Mutating an antibody Fv against a Lactobacillaceae DUF1659 domain-containing protein

The starting design is an antibody Fv that lies across helical, strand and loop residues of its target, a DUF1659 domain-containing protein from Lactobacillaceae.

Target: MKKSWLKTTATYTMVGAGHEKGMRRGFANLTEDLTADQVTEFGNILAELTGDTVEKVVLNDTKVIAA

Starting design: VH: QVQLVQSGAEVKKPGSSVKVSCKASGGSIIDWIISWVRQAPGQGLEWMGWIVVRIQLPNYAQKFQGRVIITADESSNTAYMELNSLKSEDTAVYYCAKGTFRKRRGGGRLFFIGFDIWGQGTMVTVSS VL: DIVLTQTPLSLPVSLGDQASISCRSSQSDVDDGGIPSYHWYLQKPGQSPKLLIYKRSNRASGVPDRFSGSGSGTDFTLKISRVEAEDLGVYFCSQEDESDHQTFGAGTKLELK

Modelled complex:
Amino acid sequence: MKKSWLKTTATYTMVGAGHEKGMRRGFANLTEDLTADQVTEFGNILAELTGDTVEKVVLNDTKVIAA
Amino acid sequence: QVQLVQSGAEVKKPGSSVKVSCKASGGSIIDWIISWVRQAPGQGLEWMGWIVVRIQLPNYAQKFQGRVIITADESSNTAYMELNSLKSEDTAVYYCAKGTFRKRRGGGRLFFIGFDIWGQGTMVTVSS
Amino acid sequence: DIVLTQTPLSLPVSLGDQASISCRSSQSDVDDGGIPSYHWYLQKPGQSPKLLIYKRSNRASGVPDRFSGSGSGTDFTLKISRVEAEDLGVYFCSQEDESDHQTFGAGTKLELK
């Protein structure tokens, strides 16, 4: 049995007019080597383009154990 | 005035890799999202993935995850697509395309304005 | 996965005809922002695709007003009010999902009959 990376999803909570309690924005199929700097800078781009604030980001890494 | 110029046609054997370049002029790729789209002979368009150049963040279509590598070099104003473990069904014209997002207040979602500039295409033929 | 179904696959016309091309999506274009996620492209023979319509009904720069896009829900239409020779080629609809991943329809070939 061998553990291997399967996928990474980043979910940003965006806060702004009309969604003051937060709205989730999910981005699937990110790379295994995704860095905290990339996550932060992508959040800055999202905030600039939408006028929202990024409250938090949740990274979800999925690994599989198979033969 | 914005142009994307791709590298020339390639003939490859099954199991090998290909790397196609996409050089921009009339603007800086750092401000863009560069996508790769392929078209097999007589068939439609298939999106492979994109890169947010400013942060070097690629994102791949599920079908190509694990086989495609999309990169960009700001200093040469060039994006690249590498496809590994080639098969005959990978024979296609490969396009790079520029996408952008418009600022949109109050919407919560990015406002994609489509692929407005395309490269001329690169024919990749995979044959034994 | 989004599936886009275009009809017809081939549309023979005479110059000056009105043409109508349909695209049906397996998923609604209305999401949490109500923003259309559909685009239309034309690929002329031997050329790269060219953006015609973005976000359902917005004409891209330089696209003549004889092209119009409309639709709602899962059904979208591209209309050409008077077909000209430079309009011949293959028309593709496309849709993005919540991650901005793109899907294309199979295409509609507009050709002289």

Numbering is sequential along each chain. Binder residues carry VH or VL, and unlabelled residues are the target's. CDR-H2 rests on the helical surface around Phe42, CDR-H3 reaches Leu49 and Arg25, and CDR-L3 hydrogen-bonds to the strand at Gly26 and Ala28. All structures and binding outcomes here are computed, not measured. Each candidate is made from and compared with the template, the best design so far, and only improvements are carried forward.

Problem: VH Gly108 hydrogen-bonds to Arg25 through its backbone, and VL Asp32 touches Met23. Do VH p.Gly108Trp and VL p.Asp32Trp together weaken or strengthen binding?

Solution: They weaken predicted binding. VH Trp108 meets His19 and loses the hydrogen bond, while VL Trp32 covers Met14, Met23 and Arg25. The added packing apparently fails to compensate, though neither mutation can be blamed individually.

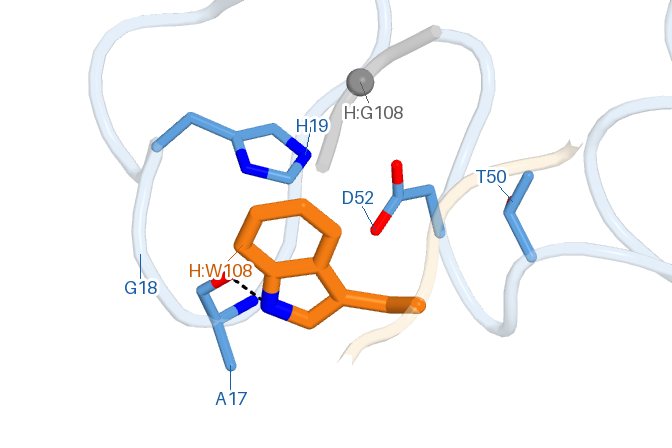
VH p.Gly108Trp near His19, Thr50 and Asp52, with the old side chain gray, the new one orange and target residues blue. In every panel, a dashed line is a polar contact in that particular model; only those that persist from model to model count as bonds in the text.

Problem: VH Leu57, in CDR-H2, rests against Phe42. Is VH p.Leu57Ile likely to be harmful to binding?

Solution: Yes, likely very harmful. No reliable complex is predicted. Branching nearer the backbone may fit poorly in this template's loop.

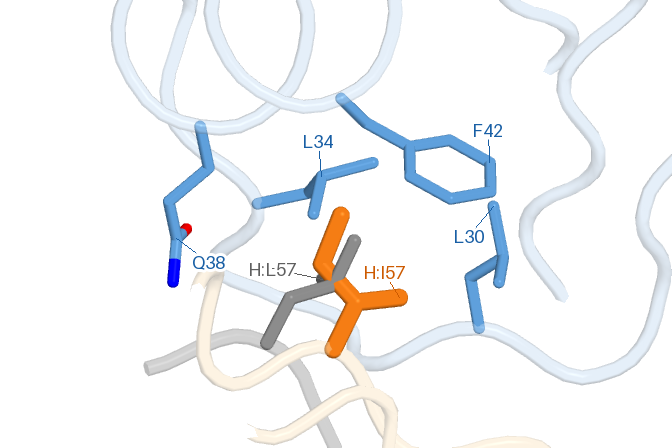
VH p.Leu57Ile near Leu34, Gln38 and Phe42.

Problem: VH Asn59, in CDR-H2, hydrogen-bonds to the Ala28 backbone. Is binding impaired by VH p.Asn59Leu?

Solution: Yes, predicted binding is severely impaired, and the Fv's placement becomes uncertain. Leucine is similar in size but cannot make that bond, a plausible cause.

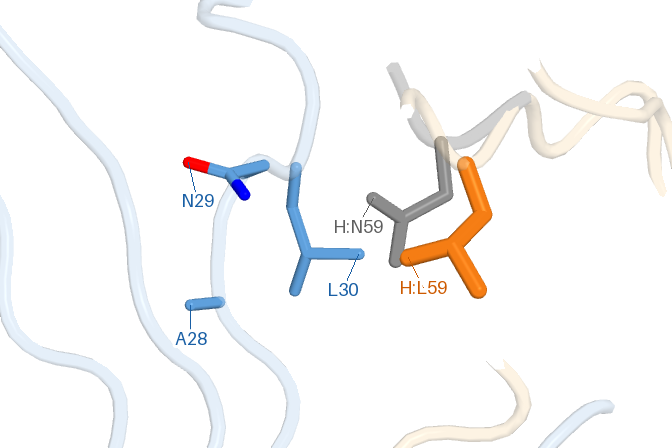
VH p.Asn59Leu beside Ala28, Asn29 and Leu30.

Problem: VL Ser99, in CDR-L3, hydrogen-bonds to the backbone of Gly26 and Ala28. Is binding lost with VL p.Ser99Trp?

Solution: Yes, predicted binding declines sharply, leaving no dependable pose. A bulky ring probably cannot replace a small hydroxyl against the strand.

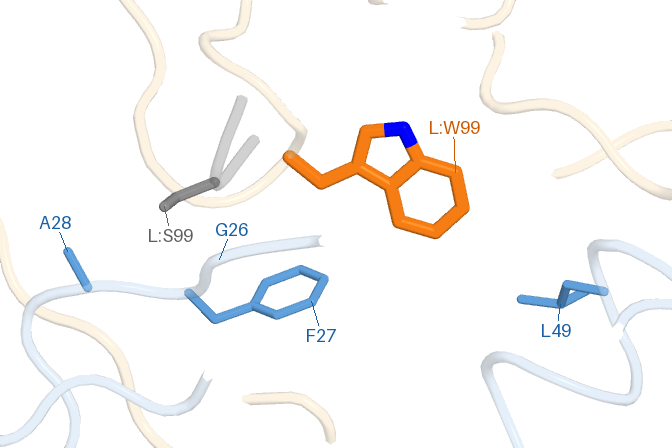
VL p.Ser99Trp with Gly26, Phe27 and Ala28.

Problem: VH Leu57 touches Phe42, and VL His101 in CDR-L3 touches Asn29. Do VH p.Leu57Ile and VL p.His101Arg weaken or strengthen binding?

Solution: They greatly weaken modelled binding, and the new contacts are unclear. The isoleucine, already damaging alone, could account for this.

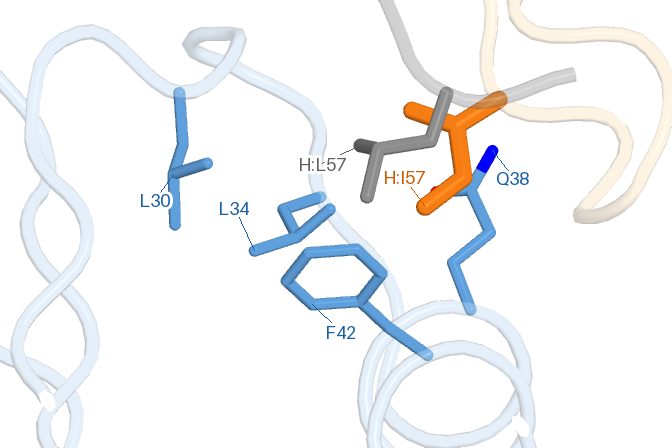
VH p.Leu57Ile among Leu30, Leu34 and Phe42.

Problem: VL His101 lies against Asn29. Is VL p.His101Arg alone likely to be harmful?

Solution: Yes, likely very harmful, with no convincing arrangement of the complex. A long, charged arginine may fit less well than the compact ring.

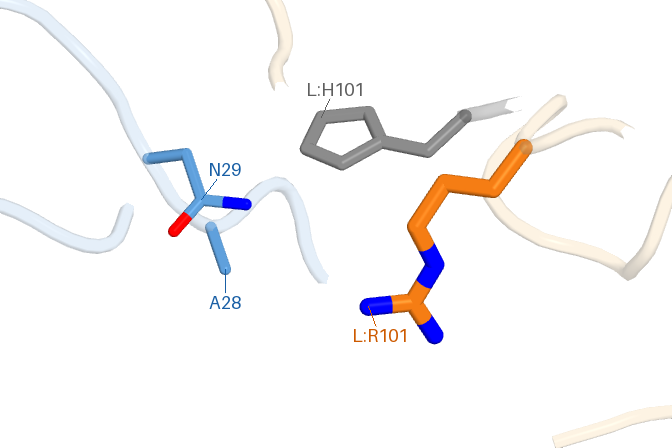
VL p.His101Arg beside Ala28 and Asn29.

Problem: VH Gly108, in CDR-H3, offers its backbone to Arg25. Is binding impaired by VH p.Gly108Asp?

Solution: Yes, heavily in the prediction, which gives no trustworthy pose. Although aspartate could attract Arg25, the loop may need glycine's flexibility or small size.

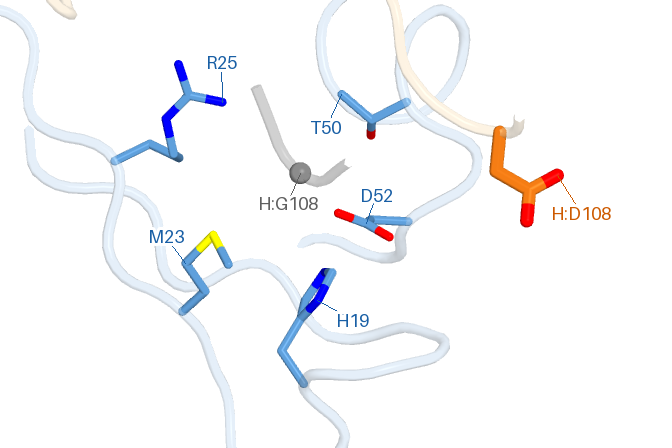
VH p.Gly108Asp near His19, Arg25 and Asp52.

Problem: In CDR-H3, VH Arg109 presses against Arg25 despite their like charges, while VH Phe111 has no lasting target contact. Is binding lost with VH p.Arg109Gly and VH p.Phe111Leu?

Solution: Yes, computed binding declines and the pose is uncertain. Lost packing or loop support may outweigh any relief from repulsion.

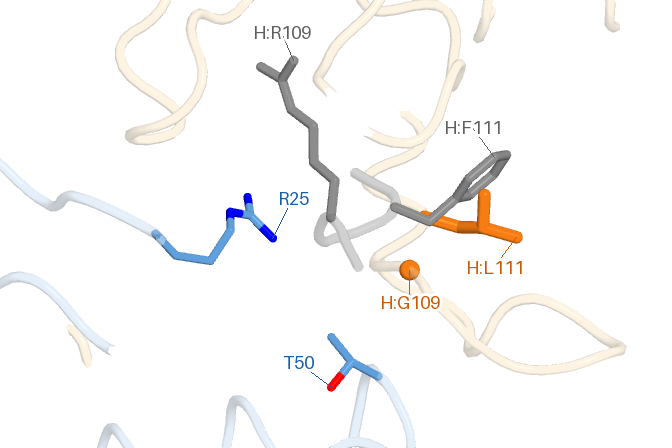
VH p.Arg109Gly and VH p.Phe111Leu with Arg25 and Thr50.

Problem: VL Ser99 bonds to the strand at Gly26 and Ala28. Does VL p.Ser99Phe weaken or strengthen binding?

Solution: It weakens predicted binding. The ring reaches Phe42, but the Fv shifts, and CDR-H3 loses its backbone bonds to Arg25 and Leu49. As with tryptophan, bulk seems a poor exchange for serine's hydrogen bonding.

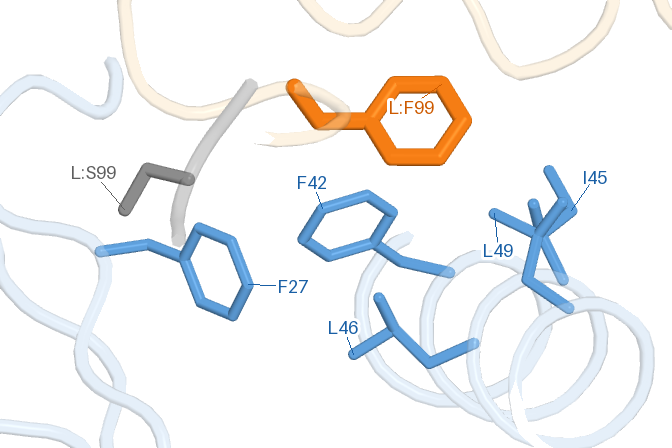
VL p.Ser99Phe with Phe27, Phe42 and Leu46.

Problem: VH Arg109 lies against Arg25. Is VH p.Arg109Lys likely to be harmful to binding?

Solution: Yes, likely very harmful, and the Fv cannot be placed reliably. Lysine keeps the repelling charge but lacks the flat guanidinium group, which may stack against another arginine.

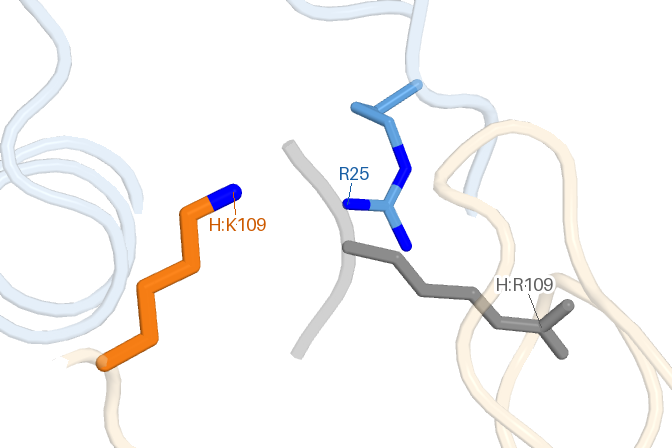
VH p.Arg109Lys beside Arg25.

Problem: VH Leu57 touches Phe42, while VL Pro36 in CDR-L1 makes no consistent target contact. Is binding impaired by VH p.Leu57Ile with VL p.Pro36Asn?

Solution: Yes, modelled binding is badly impaired, with the contacts unresolved. This resembles the isoleucine alone, so it says little about the proline.

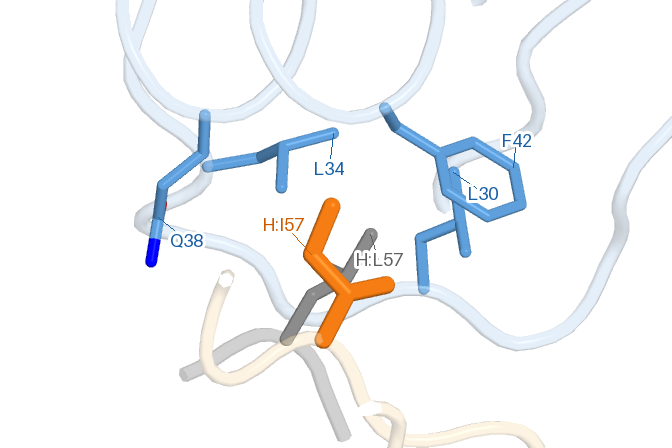
VH p.Leu57Ile near Leu30, Gln38 and Phe42.

Problem: VH Leu57 meets Phe42, and VH Gly108 bonds to Arg25. Is binding lost with VH p.Leu57Ile and VH p.Gly108Thr?

Solution: Yes, predicted binding falls steeply and no clear pose emerges. Threonine may restrict CDR-H3, but its effect cannot be separated from the isoleucine's.

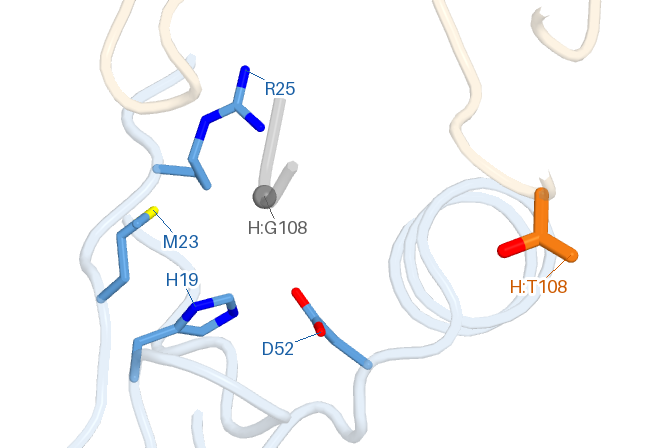
VH p.Gly108Thr near His19, Met23 and Arg25.

Problem: In CDR-H2, VH Ile55 contacts Glu41, Phe42 and Ile45, and VH Pro58 touches Thr31. Do VH p.Ile55Val and VH p.Pro58Ala weaken or strengthen binding?

Solution: They strengthen predicted binding, and both enter the template. VH Val55 sits against Gln38, Glu41 and Phe42, its backbone bonding to Gln38. VH Ala58 pairs backbone to backbone with Thr31, as VH Tyr60 now does with Asn29, and VH Leu57 reaches Leu34. Alanine supplies the backbone NH that proline lacks, plausibly allowing this pairing, though the credit belongs to the two mutations together.

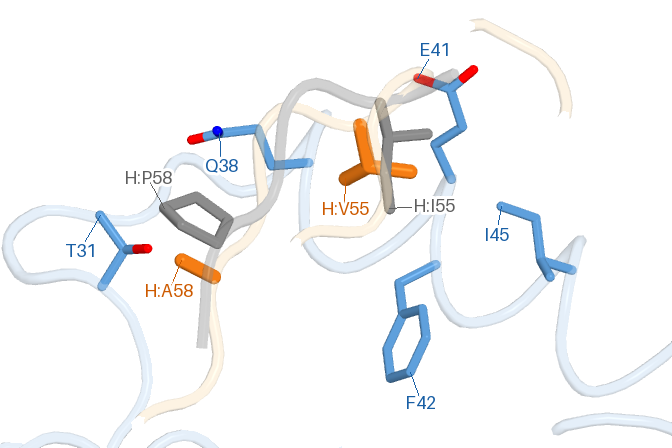
VH p.Ile55Val and VH p.Pro58Ala with Thr31, Gln38, Glu41 and Phe42.

Problem: VH Leu57 now touches Leu34 and Phe42. Is VH p.Leu57Ile likely to be harmful in this template?

Solution: No, likely neutral, and leucine stays. Isoleucine keeps both contacts and adds Gln38, against which VH Val55 stops packing. The extra backbone bonds may let the loop tolerate a previously damaging mutation.

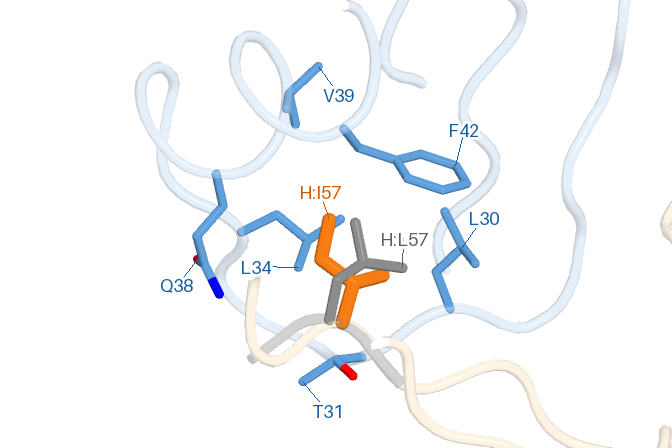
VH p.Leu57Ile among Leu34, Gln38 and Phe42.

Problem: VH Phe101, in CDR-H3, now only grazes Leu49, and VH Arg109 adjoins Arg25. Is binding impaired by VH p.Phe101Pro and VH p.Arg109Gly?

Solution: Yes, computed binding is impaired. VH Pro101 contacts Leu49, but VH Gly109 scarcely reaches Arg25, and VH Lys103 leaves Glu48 and Leu49. Changing backbone freedom at two sites probably reshapes the loop.

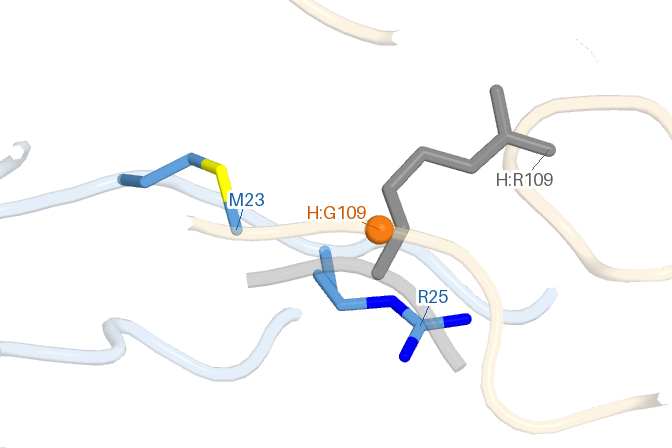
VH p.Arg109Gly with Met23 and Arg25.

Problem: In CDR-H3, VH Arg105 brushes Thr50 and VH Gly108 bonds to Arg25. Is binding lost with VH p.Arg105Trp and VH p.Gly108Leu?

Solution: Yes, predicted binding drops sharply. The tryptophan finds no stable target partner, and the leucine loses the Arg25 bond and merely skims Glu48. This fits a need for glycine, although either mutation could contribute.

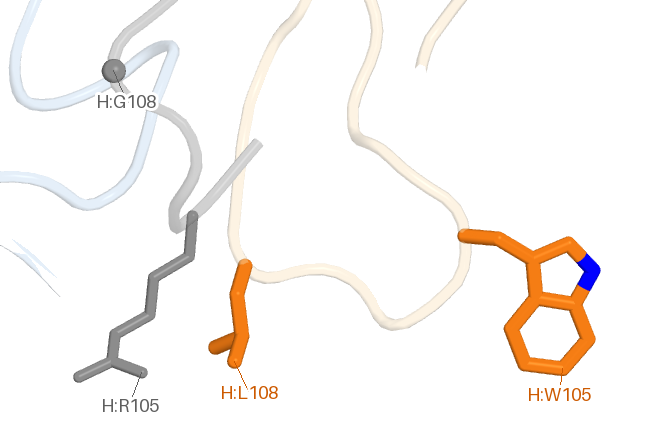
VH p.Arg105Trp and VH p.Gly108Leu, with no target residue close enough to draw.

Problem: VH Ile113, in CDR-H3, has no persistent contact with the target. Does VH p.Ile113Gly weaken or strengthen binding?

Solution: It strengthens modelled binding and joins the template. Glycine makes no lasting contact either, but VH Trp50 gains Phe42, VH Phe101 gains Ile45, and VH Asn59 bonds to the Asn29 backbone. Some contacts with Trp5, Leu49 and Thr50 disappear. The benefit looks indirect, perhaps from letting the loop settle differently.

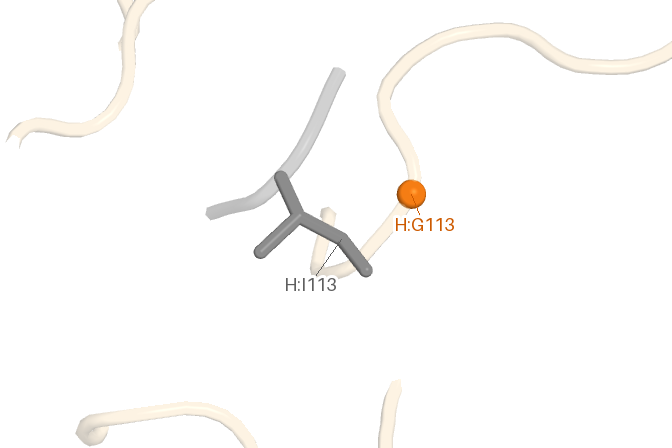
VH p.Ile113Gly, with no target residue near enough to show.

Problem: VH Phe101 rests on Ile45 and Leu49, while VH Phe111 has no regular target partner. Are VH p.Phe101Pro and VH p.Phe111Leu likely to be harmful?

Solution: Yes, likely harmful, so the template stands. VH Pro101 keeps Leu49 but loses Ile45, VH Leu111 gains no partner, and VH Trp50 parts from Phe42. The ring of VH Phe101 may support this hydrophobic cluster, though its role is not isolated.

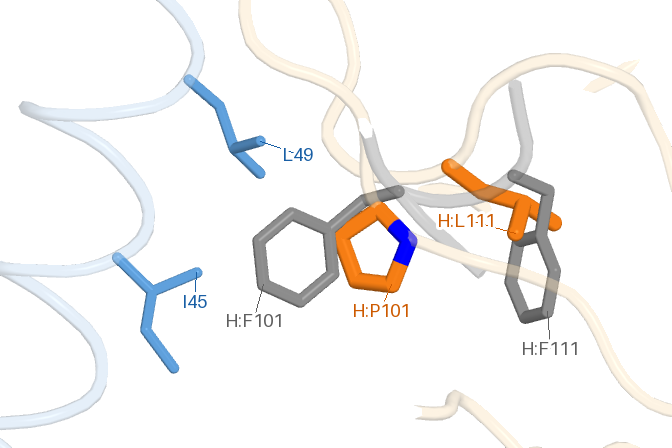
VH p.Phe101Pro and VH p.Phe111Leu with Ile45 and Leu49.

The best design carries VH p.Ile55Val, VH p.Pro58Ala and VH p.Ile113Gly. It is predicted to bind far better than the start, with a confidently modelled interface.

Final design: VH: QVQLVQSGAEVKKPGSSVKVSCKASGGSIIDWIISWVRQAPGQGLEWMGWIVVRVQLANYAQKFQGRVIITADESSNTAYMELNSLKSEDTAVYYCAKGTFRKRRGGGRLFFGGFDIWGQGTMVTVSS VL: DIVLTQTPLSLPVSLGDQASISCRSSQSDVDDGGIPSYHWYLQKPGQSPKLLIYKRSNRASGVPDRFSGSGSGTDFTLKISRVEAEDLGVYFCSQEDESDHQTFGAGTKLELK

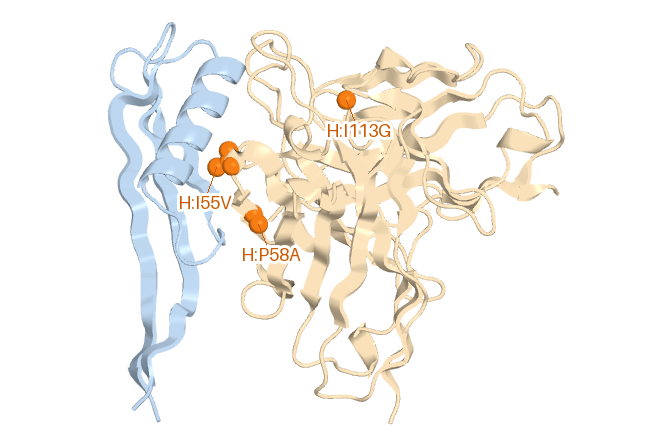
The final complex, with the target pale blue, the binder pale orange and side chains that differ from the start as orange spheres.

The predictions favor hydrophobic cover for Phe42, Ile45 and Leu49, supplied by aromatic VH Trp50 and VH Phe101 and aliphatic VH Val52, VH Val55, VH Leu57 and VH Leu110. They also favor hydrogen bonds along the target from Arg25 to Thr31. That suggests small polar side chains at VH Asn59 and VL Ser99, and available backbone at VH Ala58, VH Tyr60 and VH Gly108.

The predictions argue for keeping VL His101 and VH Arg109, despite the latter's charge, and for glycine at VH position 113, which seems to act through other residues. They disfavor aromatics at VL Ser99, leucine at VH Asn59 and every candidate that gives VH Gly108 a side chain. Even a conservative replacement at VH Leu57 needs judging in the context of its loop.